A binder for this site had to cover exposed hydrophobic side chains on a set of β-strands while also accommodating the charges and backbone polar groups around them. The site belonged to the molybdopterin synthase sulfur carrier subunit from Eubacteriales.

Target sequence: MTVRLPASIAHLTGDNKVVECAASSIAECVQDLDARFTGLKDILCDLDGNVSDIFFIFLNGENITYLQGMQTALQDGDELNIIPAAAGG

The starting design, a helical minibinder of 63 residues: PLNPFERIVMEFAGFSREEWAAYVDRFYRERKGMRLSEDDADLVVDVVLMVLPRLLRERAAAQ

The predicted pose of the binder on its target:
Amino acid sequence: MTVRLPASIAHLTGDNKVVECAASSIAECVQDLDARFTGLKDILCDLDGNVSDIFFIFLNGENITYLQGMQTALQDGDELNIIPAAAGG
Amino acid sequence: PLNPFERIVMEFAGFSREEWAAYVDRFYRERKGMRLSEDDADLVVDVVLMVLPRLLRERAAAQ
Repeated sequence: MTVRLPASIAHLTGDNKVVECAASSIAECVQDLDARFTGLKDILCDLDGNVSDIFFIFLNGENITYLQGMQTALQDGDELNIIPAAAGG
Repeated sequence: PLNPFERIVMEFAGFSREEWAAYVDRFYRERKGMRLSEDDADLVVDVVLMVLPRLLRERAAAQ
């Protein structure tokens, strides 16, 4: 499955704005990405392991806050899109 | 019921990609105080265009 990253995260991946992930949940995907790209989890997640309020994560066009959040299941062919949220608002 | 993001998507469902790009750029600058890079704006527009067909199908199914 694929993950599209905003610029603030893509500098950690060597300017790769699209990366692949093989995981069964969003939490596992983030762990895999953090292991490959040090610091990614600390930018994307808060201390409780939830998505930081400066980003939205969409799974196949649906915001994961209306699914199972970080525990949302993933399948082959899924697309995650991480976009900037309103900051400082 | 539609969440706030989905309401915006449905309100402007007839926009072309170019119209969405202009709207997204203006929305982030004016409402969020953010200047998106071209790539980030394209990413947001891609999400909008992924959300819209799902919302249209859900509305039709709720008839």

All structures and binding changes came from computation, and none was measured in the lab. Every substitution was made in the binder.

Trial 1 changed K to R at position 32, M to Y at 34, D to E at 40 and R to Q at 54. The old residues touched, respectively, target A86, P84, P6 and A7, and G61 and E62. With these substitutions, the complex was predicted to be far less stable. No reliable pose emerged, perhaps because the hydrogen bonds from binder D40 and R54 to the target backbone were disturbed.

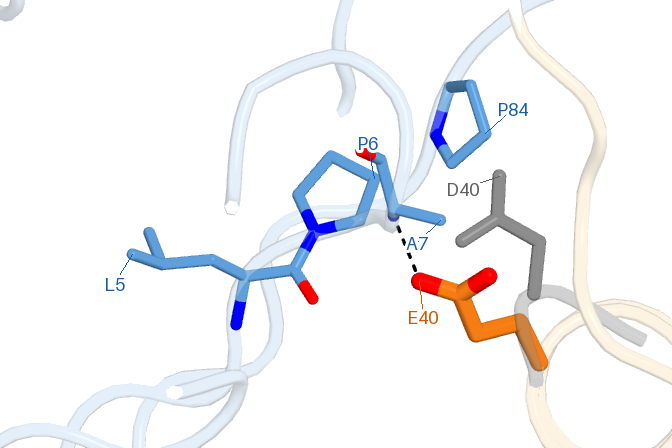
D to E at position 40 near target P6, A7 and P84, with the old side chain gray, the new one orange and target residues blue. In every panel, a dashed line is a polar contact in that particular model; the text counts only contacts that most of the models share.

Trial 2 changed G to N at position 14, which had no steady contact, and V to T at 51, which lay against target F58 and G61. In the model the pair seemed to help binding, and this design became the current lead. Binder T51 hydrogen-bonded to the backbone of target G61, while N14 found no steady partner. Threonine adds a hydroxyl at about valine's size, which probably suited this exposed backbone.

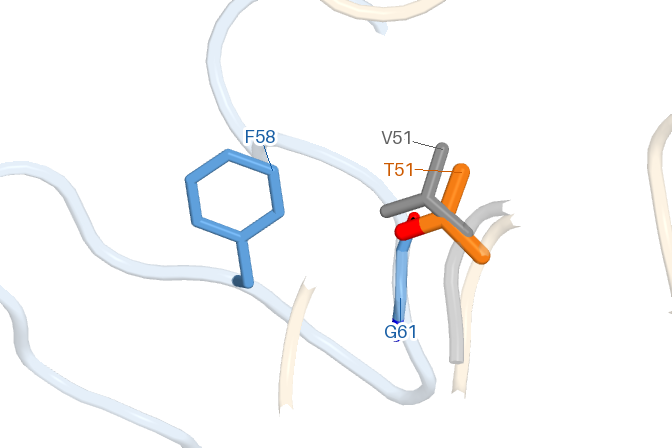
V to T at position 51 beside target F58 and G61.

Trial 3 changed F to K at position 5, M to L at 34, L to R at 43 and D to E at 46. Binder F5 touched target F58, M34 met target P84, A86 and A87, L43 sat among target R4, P6, N81 and I83, and D46 formed a salt bridge with target R4. The prediction pointed to much weaker binding. The pose was uncertain, but arginine at 43 may have repelled target R4.

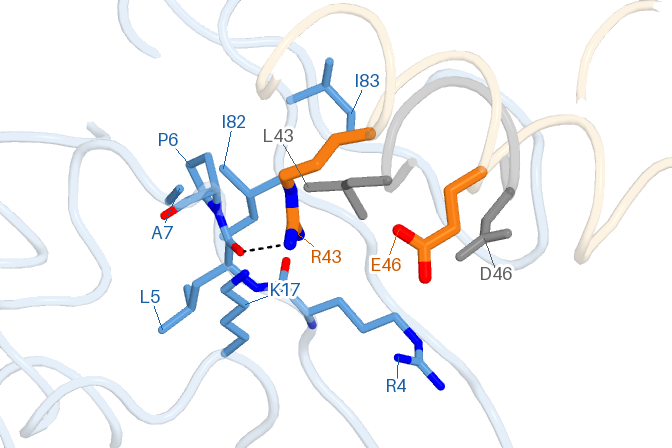
L to R at position 43 and D to E at 46 near target R4, P6 and I83.

Trial 4 changed F to M at position 5, against target F58, and L to F at 43, against target R4, P6, N81 and I83. The variant showed greatly reduced predicted binding. Both positions kept their partners, and binder F43 added target L5 and I82, but binder K32 lost target A85 and binder M34 lost target P84. Extra bulk may have compromised the fit elsewhere.

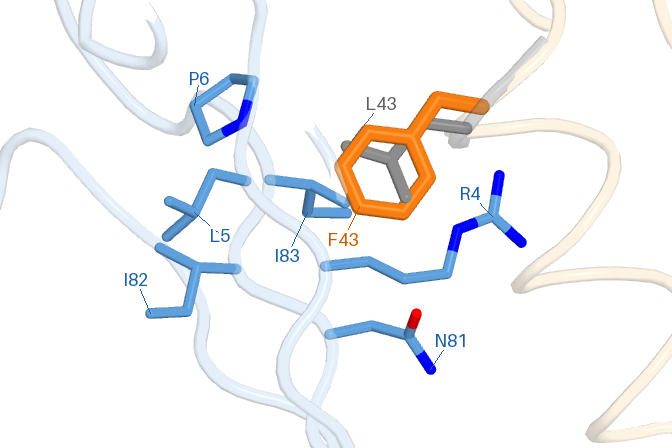
L to F at position 43 among target R4, P6, N81 and I83.

Trial 5 changed D to W at position 40, L to W at 43, D to Y at 46 and T to Q at 51. Binder D40 and T51 bonded to the backbone of target A7 and G61, respectively, while L43 and D46 shared target R4. In the current lead, this set was computed to be highly unfavorable. No pose was dependable, and three large rings plausibly crowded the face of the binder's third helix.

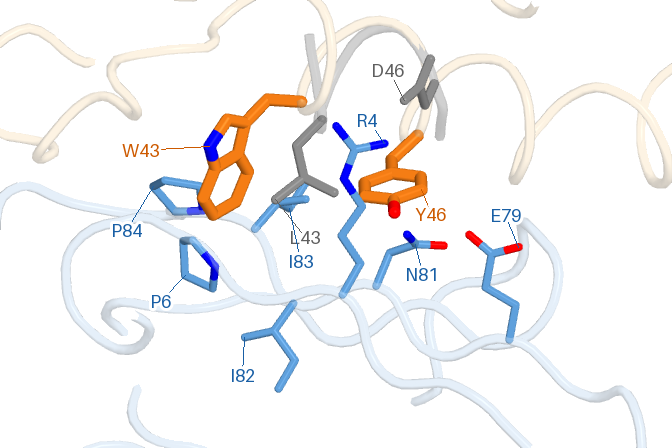
L to W at position 43 and D to Y at 46, laid onto the earlier pose near target R4, N81 and I83.

Trial 6 changed L to D at position 43, beside target R4 and I83, and M to D at 50, against target N60, G61 and E79. This binder was expected to hold far more loosely than the current lead. Its placement was unresolved, though burying a carboxylate at 43 and putting another near target E79 were both likely costs.

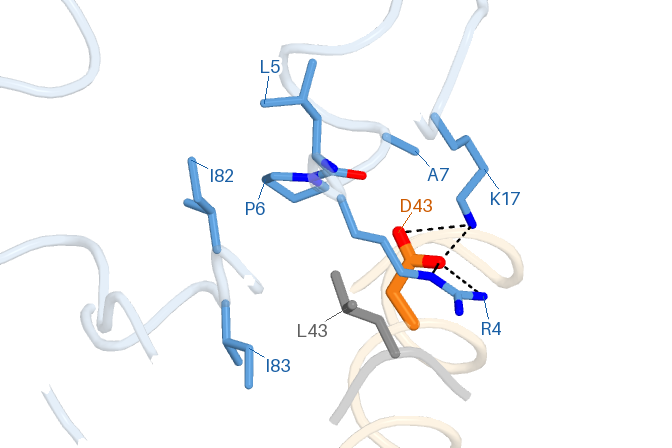
L to D at position 43 near target R4, P6 and I83.

Trial 7 changed K to M at position 32, D to E at 46, V to Y at 47 and R to Y at 54. The originals met, in order, target A85, R4, F58 and N81, and G61 and E62. Given these substitutions, the modelled complex was much less stable. New contacts could not be assigned, but tyrosine may have been too large for valine's place over the strands.

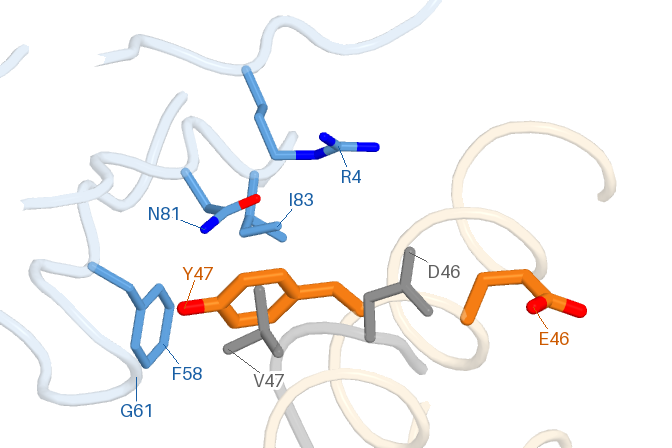
V to Y at position 47 and D to E at 46 near target R4, F58 and N81.

Trial 8 changed V to T at position 44, against target I83, and T to K at 51, bonded to target G61. The pair seemed to hurt predicted binding badly, and no clear pose remained. Threonine probably made a hydrophobic contact too polar, or lysine could not replace the short hydroxyl side chain.

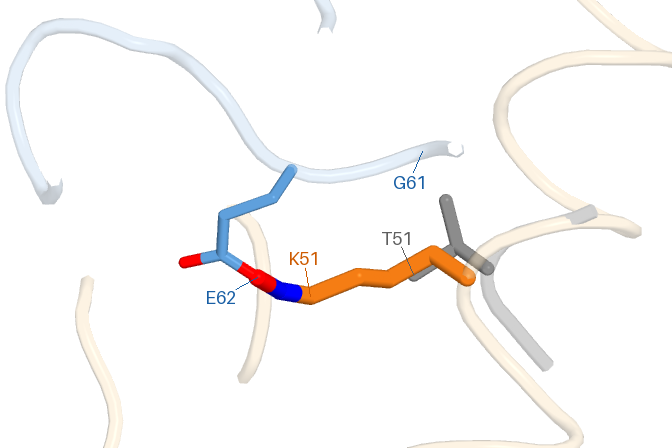
T to K at position 51 beside target G61 and E62.

Trial 9 changed P to Y at position 4, D to W at 39, D to A at 42 and V to F at 47. Binder P4 and D42 only grazed target Y66 and R4, D39 formed a salt bridge with target K17, and V47 touched target F58 and N81. The calculation suggested a large loss of binding. The pose shifted, with binder W39 spreading across target loop residues including L5, A7 and K17, and binder F47 adding target G61 and I83. These gains apparently did not repay losing the salt bridge and the contacts of binder N3 and F5.

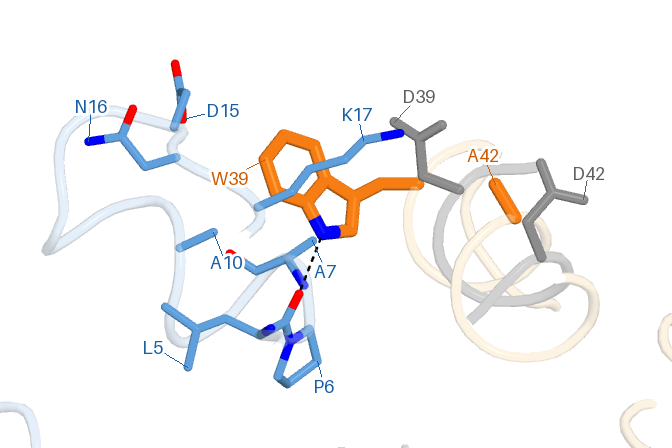
D to W at position 39 and D to A at 42, with target L5, A7 and K17.

Trial 10 changed K to R at position 32, bonded to the backbone of target A85, and L to G at 36, resting on target P84. The variant showed sharply reduced computed binding and no trustworthy pose. Glycine presumably left the proline uncovered and loosened the binder's loop.

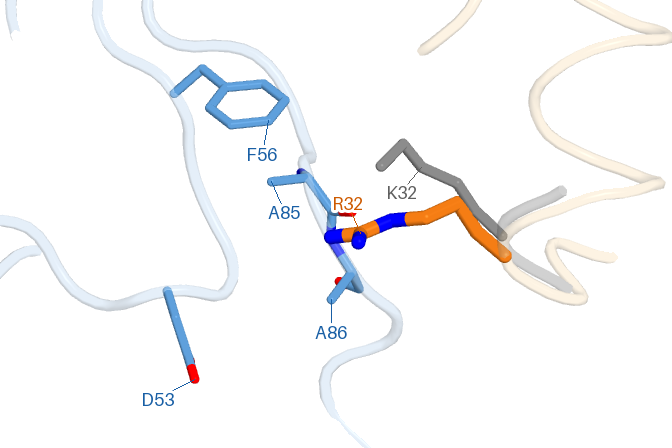
K to R at position 32, laid onto the earlier pose near target F56, A85 and A86.

Trial 11 changed N to I at position 3, F to I at 5, V to W at 44 and M to Q at 50. Their partners included target Y66, F58, I83 and N60, respectively. Placed in the current lead, the set seemed very unfavorable to modelled binding. The pose was undetermined, with tryptophan crowding target I83 one possible cause.

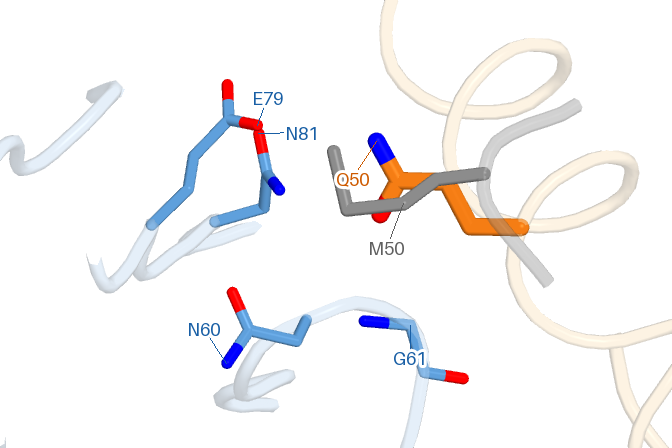
M to Q at position 50 near target N60, G61 and E79.

Trial 12 changed F to V at position 5, D to F at 40, T to G at 51 and R to W at 54. Binder F5 touched target F58, and the others bonded to the target backbone at A7 or G61. The binder was predicted to be far looser than the current lead. It found no convincing pose, probably because the groups making those bonds were gone.

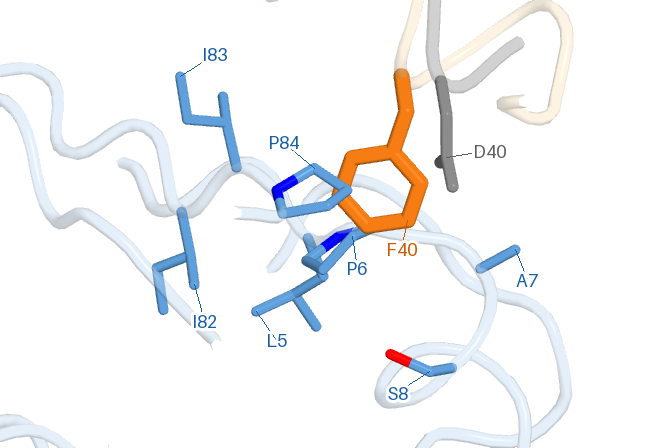
D to F at position 40, laid onto the earlier pose near target P6, A7 and P84.

Trial 13 changed Y to F at position 28, D to F at 46, V to S at 47 and R to E at 54. Binder Y28 and R54 bonded to the backbone of target P84 and G61, D46 paired with target R4, and V47 touched target F58 and N81. With this set, the complex was expected to be far less stable. No pose was reliable, and removing several polar anchors at once was a likely reason.

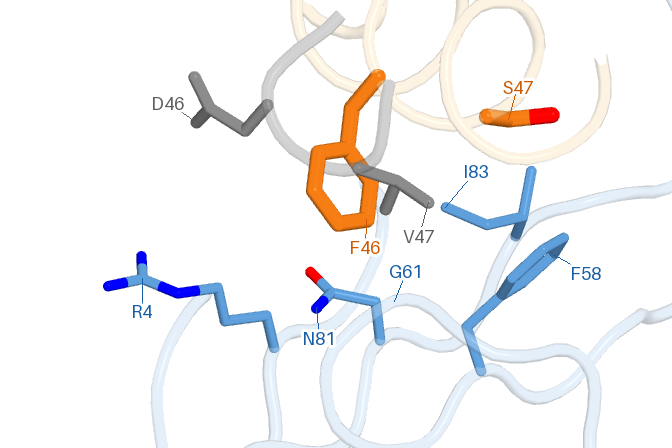
D to F at position 46 and V to S at 47 near target R4, F58 and N81.

Trial 14 changed D to E at position 39, L to H at 43, L to F at 49 and T to S at 51. Binder D39 paired with target K17, L43 touched target R4, P6, N81 and I83, L49 had no steady contact, and T51 bonded to target G61. The set seemed to help predicted binding and was carried forward. Binder E39 and S51 preserved the old interactions, and F49 stayed out of steady contact. Binder H43 gave up target P6 but hydrogen-bonded to target N81. A compact ring that both packs and bonds may explain the gain, although it was not tested alone.

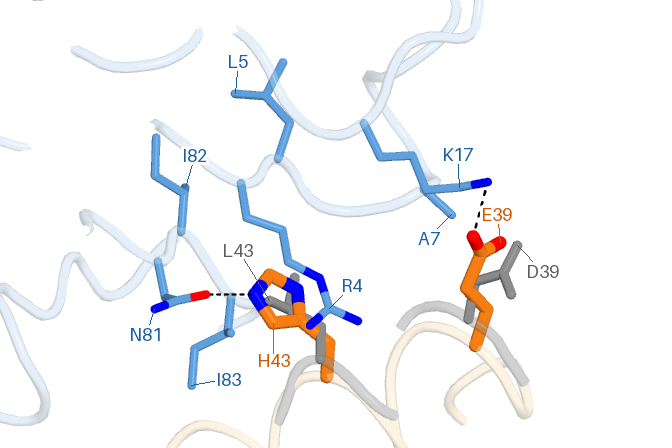
L to H at position 43 and D to E at 39 near target R4, K17 and N81.

Trial 15 changed P to S at position 1, E to R at 11, E to P at 38 and P to E at 53, none in steady contact with the target. The prediction indicated better binding, making this the current lead. The new residues also lacked steady partners, so contacts did not explain the result. Proline may have suited the start of the third helix better than its interior.

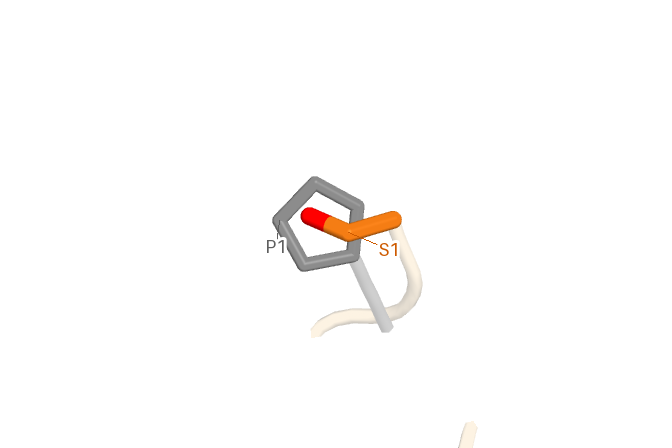
P to S at position 1, with no target residue close enough to draw.

Trial 16 changed F to L at position 5, E to N at 6, L to V at 36 and S to L at 37. Binder F5 and L36 touched target F58 and P84, E6 lay near the like-charged target E62, and S37 brushed target A7. The variant showed much reduced predicted binding. Binder V36 kept target P84 and binder L37 settled against target A7, but positions 3 and 5 lost target Y66 and F58. Losing these aromatic contacts probably outweighed any relief of repulsion.

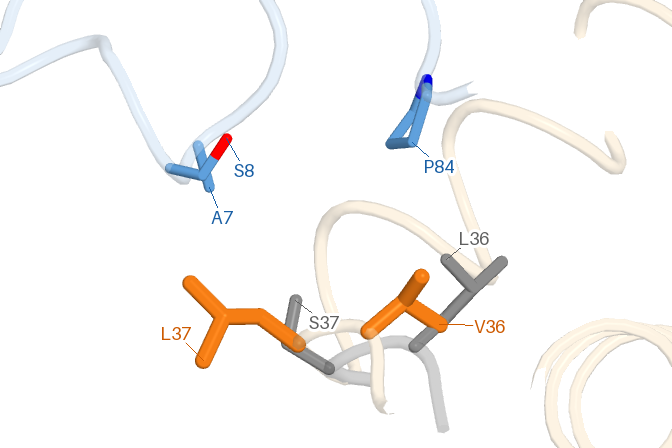
S to L at position 37 and L to V at 36 near target A7, S8 and P84.

The best design came from trial 15. It combined the substitutions of trials 2, 14 and 15 and was predicted to bind far better than the start, with a confidently modelled interface.

Final sequence: SLNPFERIVMRFANFSREEWAAYVDRFYRERKGMRLSPEDADHVVDVVFMSLERLLRERAAAQ

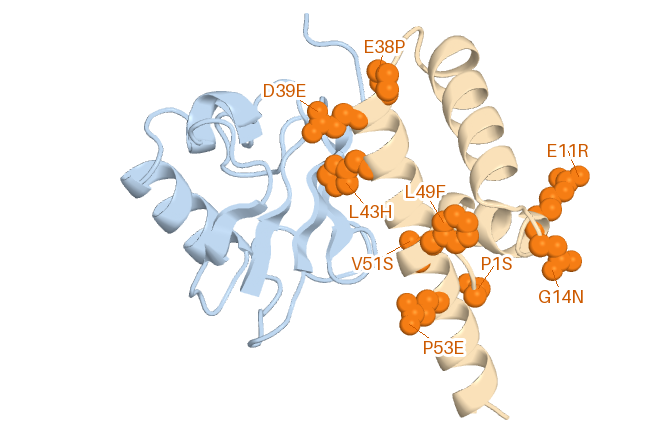
The final complex, with the target pale blue, the binder pale orange and side chains that differ from the start as orange spheres.

Because substitutions always came in groups, the preferences of single positions remained inferences. The predictions favored an interface carried by the binder's third helix, with small hydrophobic residues at 44 and 47 over target I83 and F58, histidine at 43 for target N81, and methionine at 50. Acids at 39 and 46 paired with target K17 and R4. Aspartate at 40, a small hydroxyl side chain at 51 and arginine at 54 satisfied exposed target backbone.

On the flanks, the predictions favored phenylalanine at 5 against target F58, and binder Y28, K32 and L36 around target P84 and A85. They disfavored sets that put large aromatics on the third helix's contact face, placed a full charge at 43, or stripped away the backbone hydrogen bonds.